A phenylalanine on a β-strand, with valine, isoleucine and methionine side chains nearby, marks a largely hydrophobic site on a PqqD family protein from Novosphingobium. The binder is a 90-residue helical miniprotein that meets this site with its first two helices. All structures and effects described here come from computational prediction, and none has been measured.

Target sequence: MTPPLTGPISKRHDSFVETAIDDETVMMSLQSGDFFSLRGSAAAIWELLDGTRDRAAICAQLALEHTAQPDDIARDVDAFLNDLVSAGLIAAG

Starting binder: SYEPFALLLVPLLYRLKNVDMAKFPEYRELLEKMEAYKPIFIEIFKNEDEELFEEYAEDFEEAREEAEEALEEIEEALEEEAEEEAEENQ

In silico complex, binder last:
């Protein structure tokens, strides 16, 4: 059963430990102990998950900030959000 | 307290996991020890379990010191290798 990802997306701050190492944002899941290393577009997406933007708003903001094609942005956002949902790091609503 | 300690151990474990252990095999046991501590640390953090933290605090501190020393030695060795490669490529 896939949790719904509808509405503004935010981080589950009690589900991970976040740190910065060099040019990476690094998170360790408190549920699995798995590490996530974020650079480039993943880090940019992560910064937009502040509880004020749904999926479409995230894609729109990235399109304003980058020259990437809209279809590429949507694919990257969807793939990354799916990873974060599967890891239990984000919620919507 | 365990919260500031968590913020120290997590980056050390991540950095150590990214070490090429074929090149630095002497640190495999340290990595295995820190990996074994990871679920205990997670349990402490999730449940705010101060008693379990007190039980492991000295072990965690020893592992932190070992990891910091190991990573410093590894990073110095890698920096020296990178300088040698840069000179060779001039």
């Amino acid at each position: 059963m896939t949790p719904p990802l509808t509405g503004p997306i935010s981080k589950r701050h009690d589900s991970f430990v976040e740190t910065a190492i060099d040019d990476e944002t690094v998170m360790m899941s408190l549920q699995s102990g798995d590490f996530f290393s974020l650079r480039g577009s993943a880090a940019a997406i992560w910064e937009l998950l502040d509880g004020t933007r749904d999926r479409a708003a995230i894609c729109a903001q990235l399109a304003l900030e980058h020259t990437a094609q809209p279809d590429d942005i949507a694919r990257d956002v969807d793939a990354f959000l799916n990873d974060l949902v599967s890891a239990g790091l984000i919620a919507a609503g | 307290s365990y919260e500031p300690f968590a913020l120290l151990l997590v980056p050390l474990l991540y950095r150590l996991k990214n070490v090429d252990m074929a090149k630095f095999p002497e640190y495999r046991e340290l990595l295995e020890k820190m990996e074994a501590y990871k679920p205990i640390f997670i349990e402490i953090f999730k449940n705010e379990d101060e008693e379990l933290f007190e039980e492991y605090a000295e072990d965690f501190e020893e592992a932190r010191e070992e990891a910091e020393e190991a990573l410093e030695e590894i990073e110095e060795a890698l920096e020296e290798e990178a300088e040698e490669e840069a000179e060779e490529n001039q």

Each mutant is compared with the parent sequence, meaning the best design so far. Edits are always made in the binder.

## Position 11

Pro11, in helix 1, rests against target Thr19 and Ile21. The edit Pro11 to Gly ranks better and enters the parent sequence.

Glycine only grazes those residues, but the surrounding interface adjusts. Binder Leu7 reaches target Val17, Val10 reaches target Phe35, and Lys46 forms a hydrogen bond to the backbone of target Leu30, while binder Phe41 and Ile42 leave target Met28. Removing the rigid proline ring may let the helix settle more comfortably against the strands.

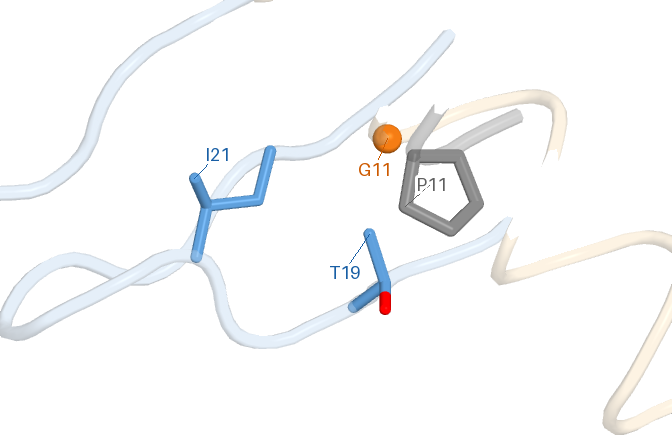
Pro11 to Gly beside target Thr19 and Ile21, with the old side chain in gray, the new residue in orange and the target in blue. Only one of the repeated predictions is pictured each time, with dashes for its possible hydrogen bonds; the text goes by what most predictions agree on, which may be fewer bonds.

## Position 14

Tyr14 of helix 1 lies against target Ile21, Val26, Phe35 and Ser37 and forms a hydrogen bond to target Glu24. With Tyr14 to Ile, predicted affinity decreases sharply.

Isoleucine retains only target Val26 and Phe35, and binder Val10 loses Phe35. Binder Glu75 also comes near the like charge of target Asp22. A short, branched side chain probably cannot span the surface that the ring covers.

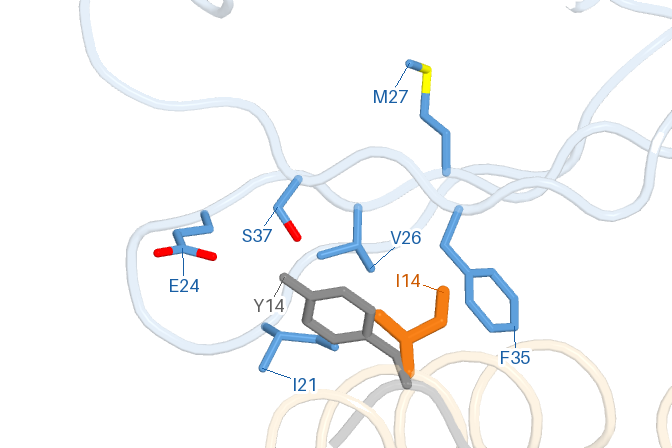
Tyr14 to Ile among target Ile21, Glu24, Val26, Phe35 and Ser37.

## Position 10

Val10, also in helix 1, touches target Met28 and Phe35. The edit Val10 to Phe is predicted to impair binding.

The ring keeps both partners and spreads to target Val17, Glu18, Thr19, Val26 and Met27, but binder Lys46 loses its backbone hydrogen bond. Wider contact need not mean a better fit: the bulk may lever the binder out of position.

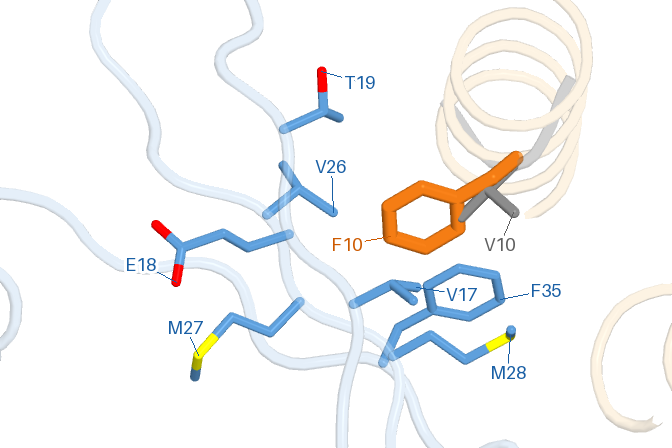
Val10 to Phe with target Val17, Thr19, Val26, Met28 and Phe35.

## Positions 11, 14 and 72

This mutant combines Gly11 to Arg, Tyr14 to Ala and Glu72 to Asp. Gly11 skims target Thr19 and Ile21, Tyr14 covers the patch around target Val26, and Glu72 in helix 3 has no stable target contact. The combination ranks worse.

Arg11 now lies against target Thr19 and Ile21, Ala14 keeps only target Phe35, and Asp72 remains uninvolved. Loss of the ring is a plausible cause, though the edits cannot be separated.

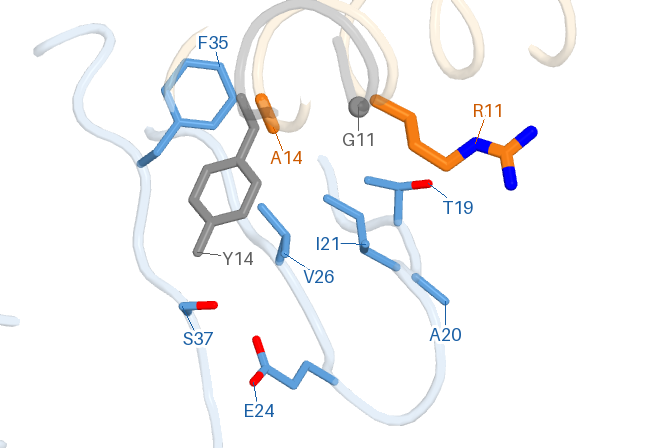
Tyr14 to Ala and Gly11 to Arg near target Thr19, Ile21, Val26 and Phe35.

## Position 38

Lys38 of helix 2 touches target Met28 and Gly33 and donates a hydrogen bond to the Gly33 backbone. Changing Lys38 to Tyr gives a predicted loss.

Tyrosine preserves these interactions and adds target Phe35, so the contacts do not explain the result. A slender, flexible amine may simply suit this backbone site better than a rigid phenol.

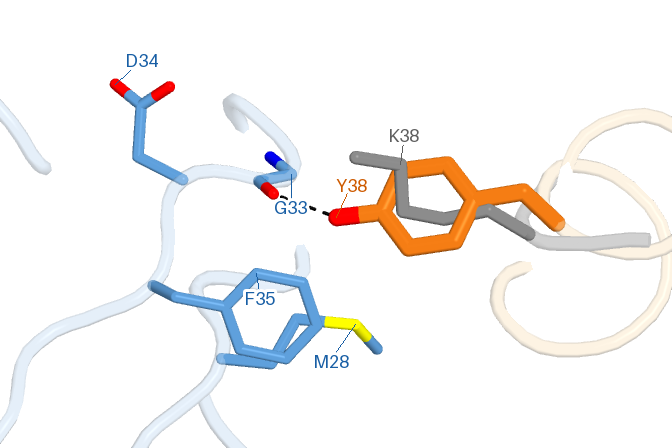
Lys38 to Tyr beside target Met28, Gly33 and Phe35.

## Positions 38 and 42

Lys38 to Met replaces the partner of target Gly33, and Ile42 to Leu alters a helix 2 residue resting on target Leu30. The pair ranks far worse.

Met38 touches target Met28 and Phe35 but loses Gly33, while Leu42 touches both Leu30 and Gly33. Methionine cannot donate the side-chain hydrogen bond, which may account for the loss, although leucine's different shape could contribute.

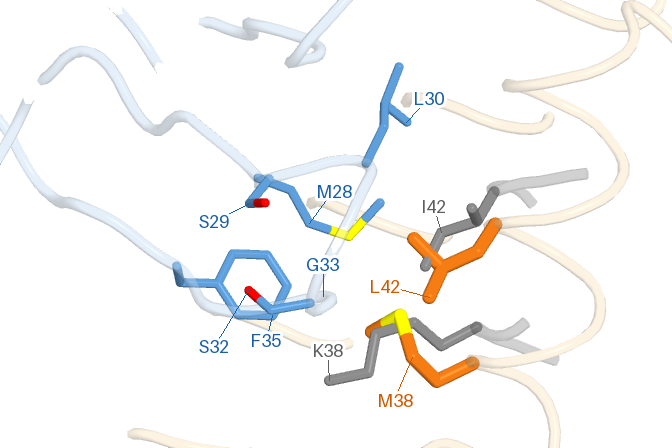
Ile42 to Leu and Lys38 to Met with target Met28, Leu30, Gly33 and Phe35.

## Positions 14, 38 and 46

The edits are Tyr14 to Arg, Lys38 to His and Lys46 to Pro. In the parent sequence, the tyrosine covers the target's Val26 patch, and the helix 2 lysines bond to the backbone of target Gly33 and Leu30, respectively. The predicted loss is large.

The mutant cannot be placed reliably on the target, so its contacts are unknown. A charge on the hydrophobic patch, a shortened donor and a proline that disturbs the helix are all possible causes.

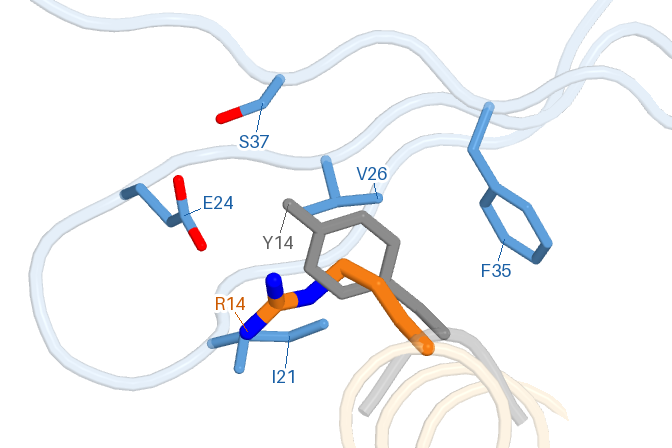
Tyr14 to Arg, overlaid on the parent's pose, with target Ile21, Glu24, Val26, Phe35 and Ser37.

## Positions 11, 13 and 42

Gly11 to Ile, Leu13 to Trp and Ile42 to Arg change residues that respectively graze target Thr19 and Ile21, touch target Phe35, and touch target Leu30. Predicted affinity decreases steeply.

The prediction yields no dependable binding arrangement. Every edit adds bulk, and one brings a charge to a hydrophobic contact, so crowding is plausible but cannot be traced to any one position.

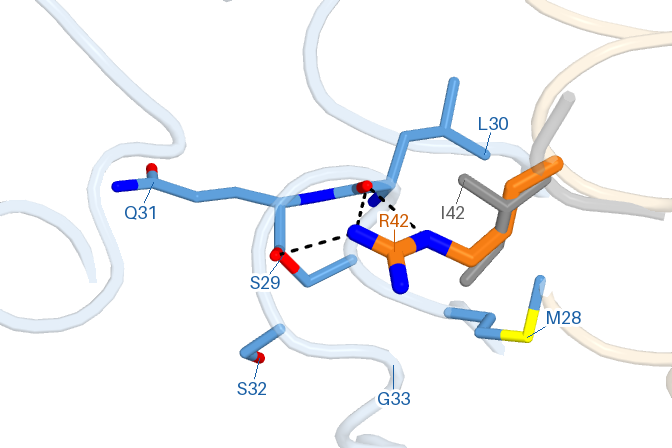
Ile42 to Arg near target Met28, Leu30 and Gly33.

## Positions 7, 15 and 45

Here Leu7 to Val and Arg15 to Ala in helix 1 accompany Phe45 to Asn in helix 2. The original residues touch target Val17, target Ile21, and target Val17 and Leu30, respectively. The mutant ranks worse.

Val7 adds target Thr19, Ala15 scarcely reaches Ile21, and Asn45 keeps the same neighbours. Binder Phe41 and Ile42 return to target Met28, but Tyr14 loses target Ile21 and Glu24, and Lys46 loses its hydrogen bond. Together, the smaller side chains seem to shift how the helices sit.

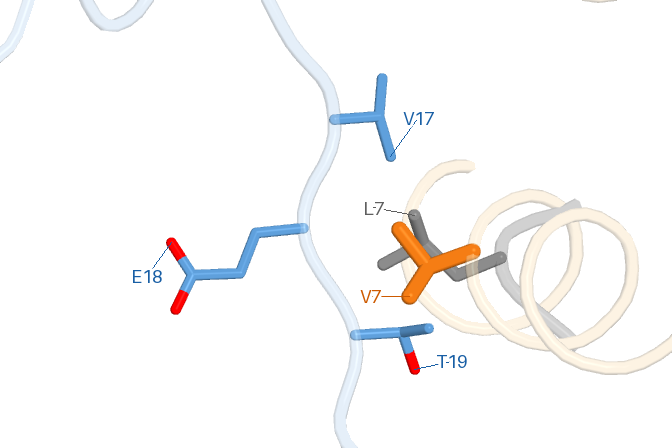
Leu7 to Val beside target Val17, Glu18 and Thr19.

## Positions 17 and 48

Lys17 to Met changes a helix 1 residue lying on target Phe35, and Glu48 to Gly changes a loop residue with no lasting target contact. Predicted affinity increases, and both edits join the parent sequence.

Met17 still touches target Phe35, and Gly48 stays clear of the target. An uncharged, flexible side chain may suit the aromatic surface better, while glycine may ease the loop's turn. Neither effect is isolated.

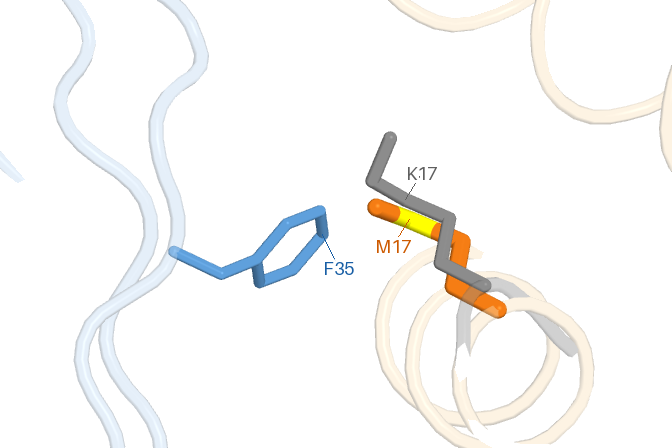
Lys17 to Met against target Phe35.

## Positions 6, 14 and 79

Tyr14 to Phe is combined with Ala6 to Leu in helix 1 and Glu79 to Ala in helix 3. Only the tyrosine contacts the target consistently, covering Ile21, Val26 and Phe35 and now bonding to both Glu24 and Ser37. The mutant is predicted to improve binding and becomes the parent sequence.

Phe14 touches target Ile21, Val26, Phe35 and Ser37 without hydrogen bonds, suggesting that the ring matters more than its hydroxyl. Leu6 and Ala79 make no stable target contacts but could act through the binder's fold, so the gain belongs to the set.

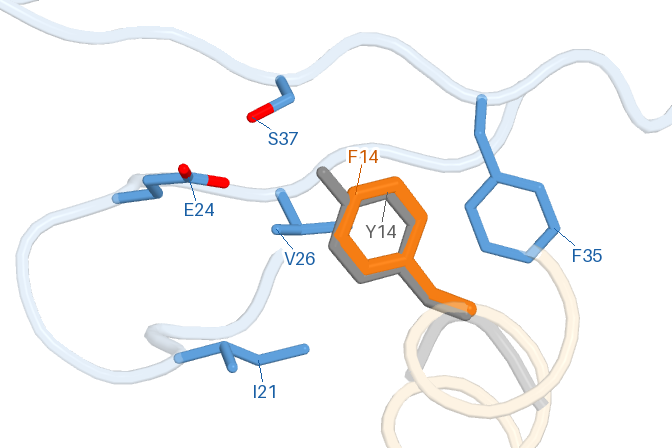
Tyr14 to Phe among target Ile21, Glu24, Val26, Phe35 and Ser37.

## Position 45

Phe45 bridges target Val17 and Leu30. Made alone, Phe45 to Asn ranks worse.

Asparagine remains beside both residues, but a small polar amide probably shields them from water less effectively than a phenyl ring. This edit could therefore explain part of the earlier loss with Val7 and Ala15.

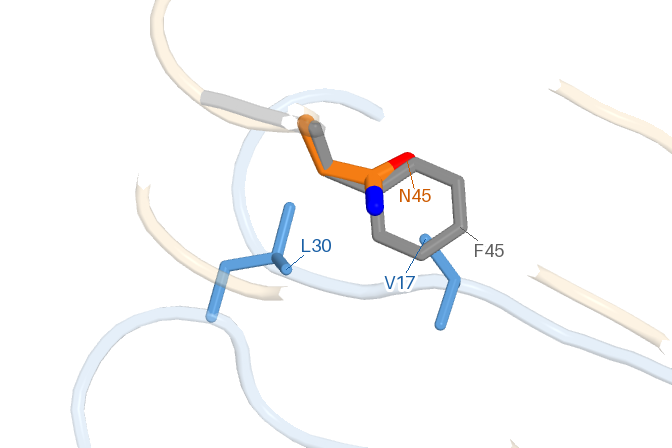
Phe45 to Asn with target Val17 and Leu30.

## Positions 14 and 17

Phe14 to Gln and Met17 to Val alter two neighbours of target Phe35, the first of which also touches target Ile21, Val26 and Ser37. The result is a predicted loss.

Gln14 bonds to target Ser37 and keeps Val26 and Phe35 but loses Ile21. Val17 of the binder hardly reaches Phe35, while Leu7 gains target Thr19. The new hydrogen bond apparently does not compensate for reduced hydrophobic coverage.

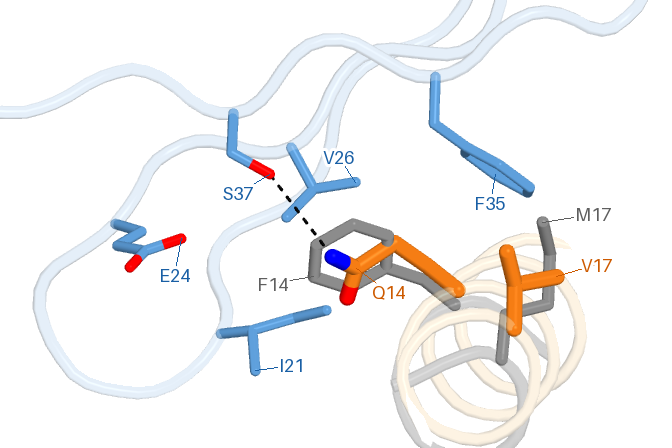
Phe14 to Gln and Met17 to Val near target Ile21, Val26, Phe35 and Ser37.

## Positions 7, 14 and 38

This mutant carries Leu7 to Glu, Phe14 to Tyr and Lys38 to Met. The original residues meet target Val17, the Val26 patch, and Met28 and Gly33, respectively. It ranks far worse.

Glu7 places a carboxylate beside hydrophobic target Val17, and Tyr14 bonds to target Glu24. Met38 trades target Gly33 for Phe35, and binder Lys46 also loses its hydrogen bond. Both mutants containing Met38 show large predicted losses, which casts suspicion on it without isolating it.

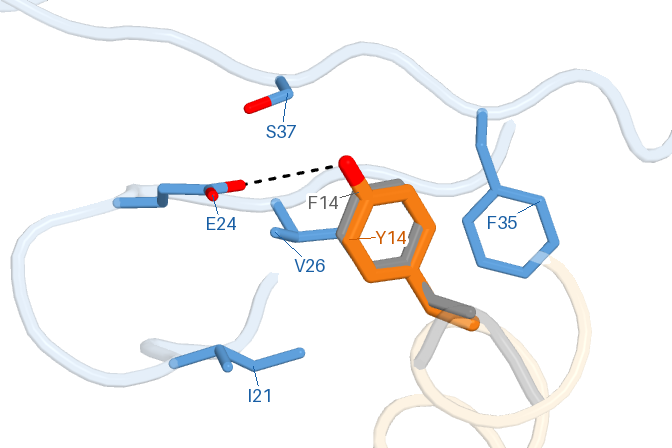
Phe14 to Tyr with target Ile21, Glu24, Val26, Phe35 and Ser37.

## Positions 14, 46 and 55

Phe14 to Tyr, on the target's Val26 patch, now accompanies Lys46 to Gln and Glu55 to Lys. Lys46 touches target Leu30 and bonds to its backbone, whereas Glu55 in helix 3 has no regular target partner. Predicted affinity is essentially unchanged, and the parent sequence is retained.

Tyr14 bonds to target Glu24 and Ser37, Gln46 preserves both interactions with Leu30, and Lys55 stays uninvolved. Unless opposing effects cancel, either ring serves at position 14 and a neutral donor suffices at 46. Tyrosine is thus an unlikely cause of the preceding loss.

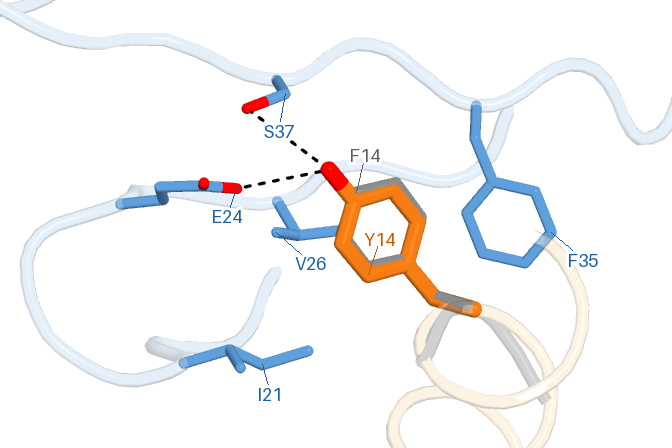
Phe14 to Tyr beside target Glu24, Val26, Phe35 and Ser37.

## Positions 14 and 45

Phe14 to Thr replaces the ring on the target's Val26 patch, and Phe45 to Ile replaces the ring on target Val17 and Leu30. Together they are predicted to impair binding severely.

Thr14 retains only target Val26, while Ile45 keeps both partners. Binder Lys38 gains target Phe35, but Lys46 loses its hydrogen bond. The shrunken contact at position 14 is a likely contributor, in line with the isoleucine mutant there.

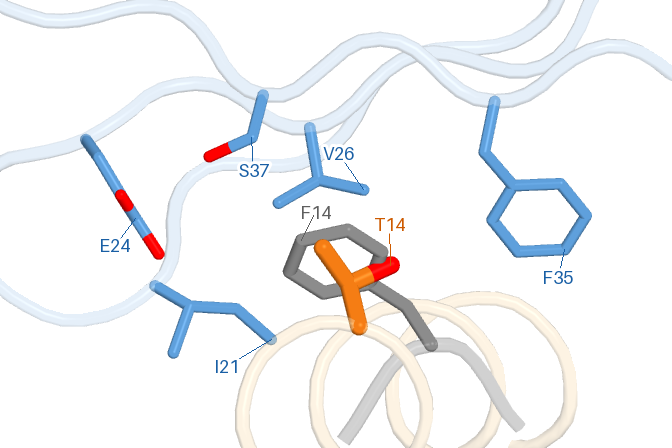
Phe14 to Thr among target Ile21, Val26, Phe35 and Ser37.

## Positions 7, 15 and 46

Leu7 to Tyr, Arg15 to Glu and Lys46 to Tyr change the partners of target Val17, Ile21 and Leu30, respectively. The mutant ranks much worse.

Tyr7 and Glu15 keep their neighbours, and binder Val10 gains target Val17, but Tyr46 has no lasting hold on the target. Losing Leu30 and its backbone bond may matter, as may placing Glu15 near a target strand that carries acidic residues.

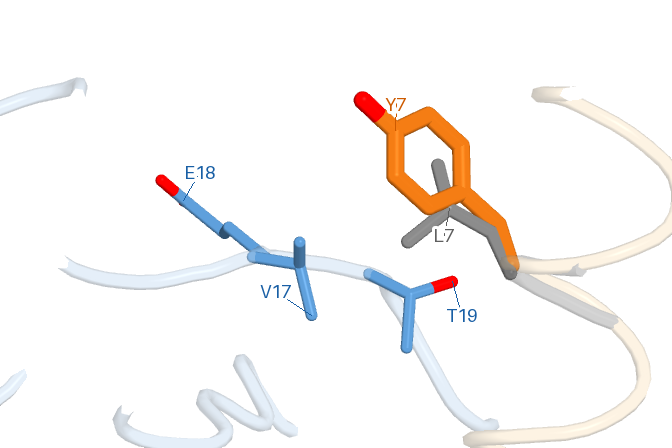
Leu7 to Tyr beside target Val17, Glu18 and Thr19.

## The resulting design and its interface

The best design carries Ala6 to Leu, Pro11 to Gly, Tyr14 to Phe, Lys17 to Met, Glu48 to Gly and Glu79 to Ala. It ranks far better than the starting binder, and its interface is predicted with confidence.

Final binder: SYEPFLLLLVGLLFRLMNVDMAKFPEYRELLEKMEAYKPIFIEIFKNGDEELFEEYAEDFEEAREEAEEALEEIEEALAEEAEEEAEENQ

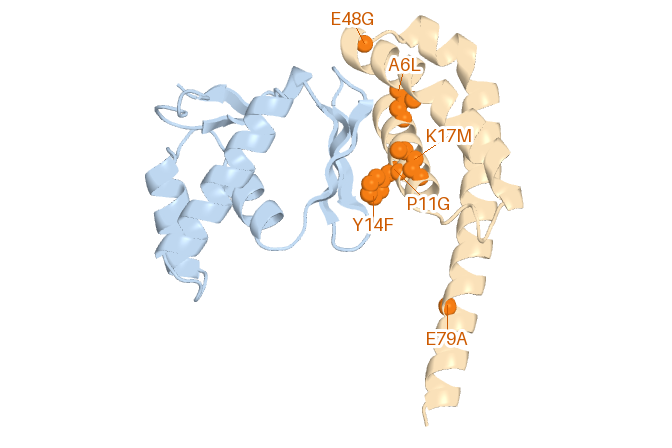
The final complex, with the target in pale blue, the binder in pale orange and the side chains that differ from the start as orange spheres.

On helix 1, the predictions favor an aromatic ring at position 14, either Phe or Tyr, spanning target Ile21, Val26 and Phe35. A compact Val10, together with Leu13 and Met17, surrounds target Phe35, and glycine is preferred to proline at 11. Leu7 and Arg15 cover target Val17 and Ile21, although their roles are tested only in combination.

On helix 2, the predictions favor Ile42 and a large hydrophobic Phe45 against target Leu30, flanked by flexible donors to the target backbone: Lys38 for Gly33, and Lys or Gln at 46 for Leu30. They disfavor non-aromatic residues at 14, a ring at 10 or 38, and a small polar residue at 45. Less certainly, they also disfavor removing either backbone donor or adding charge to the hydrophobic contacts.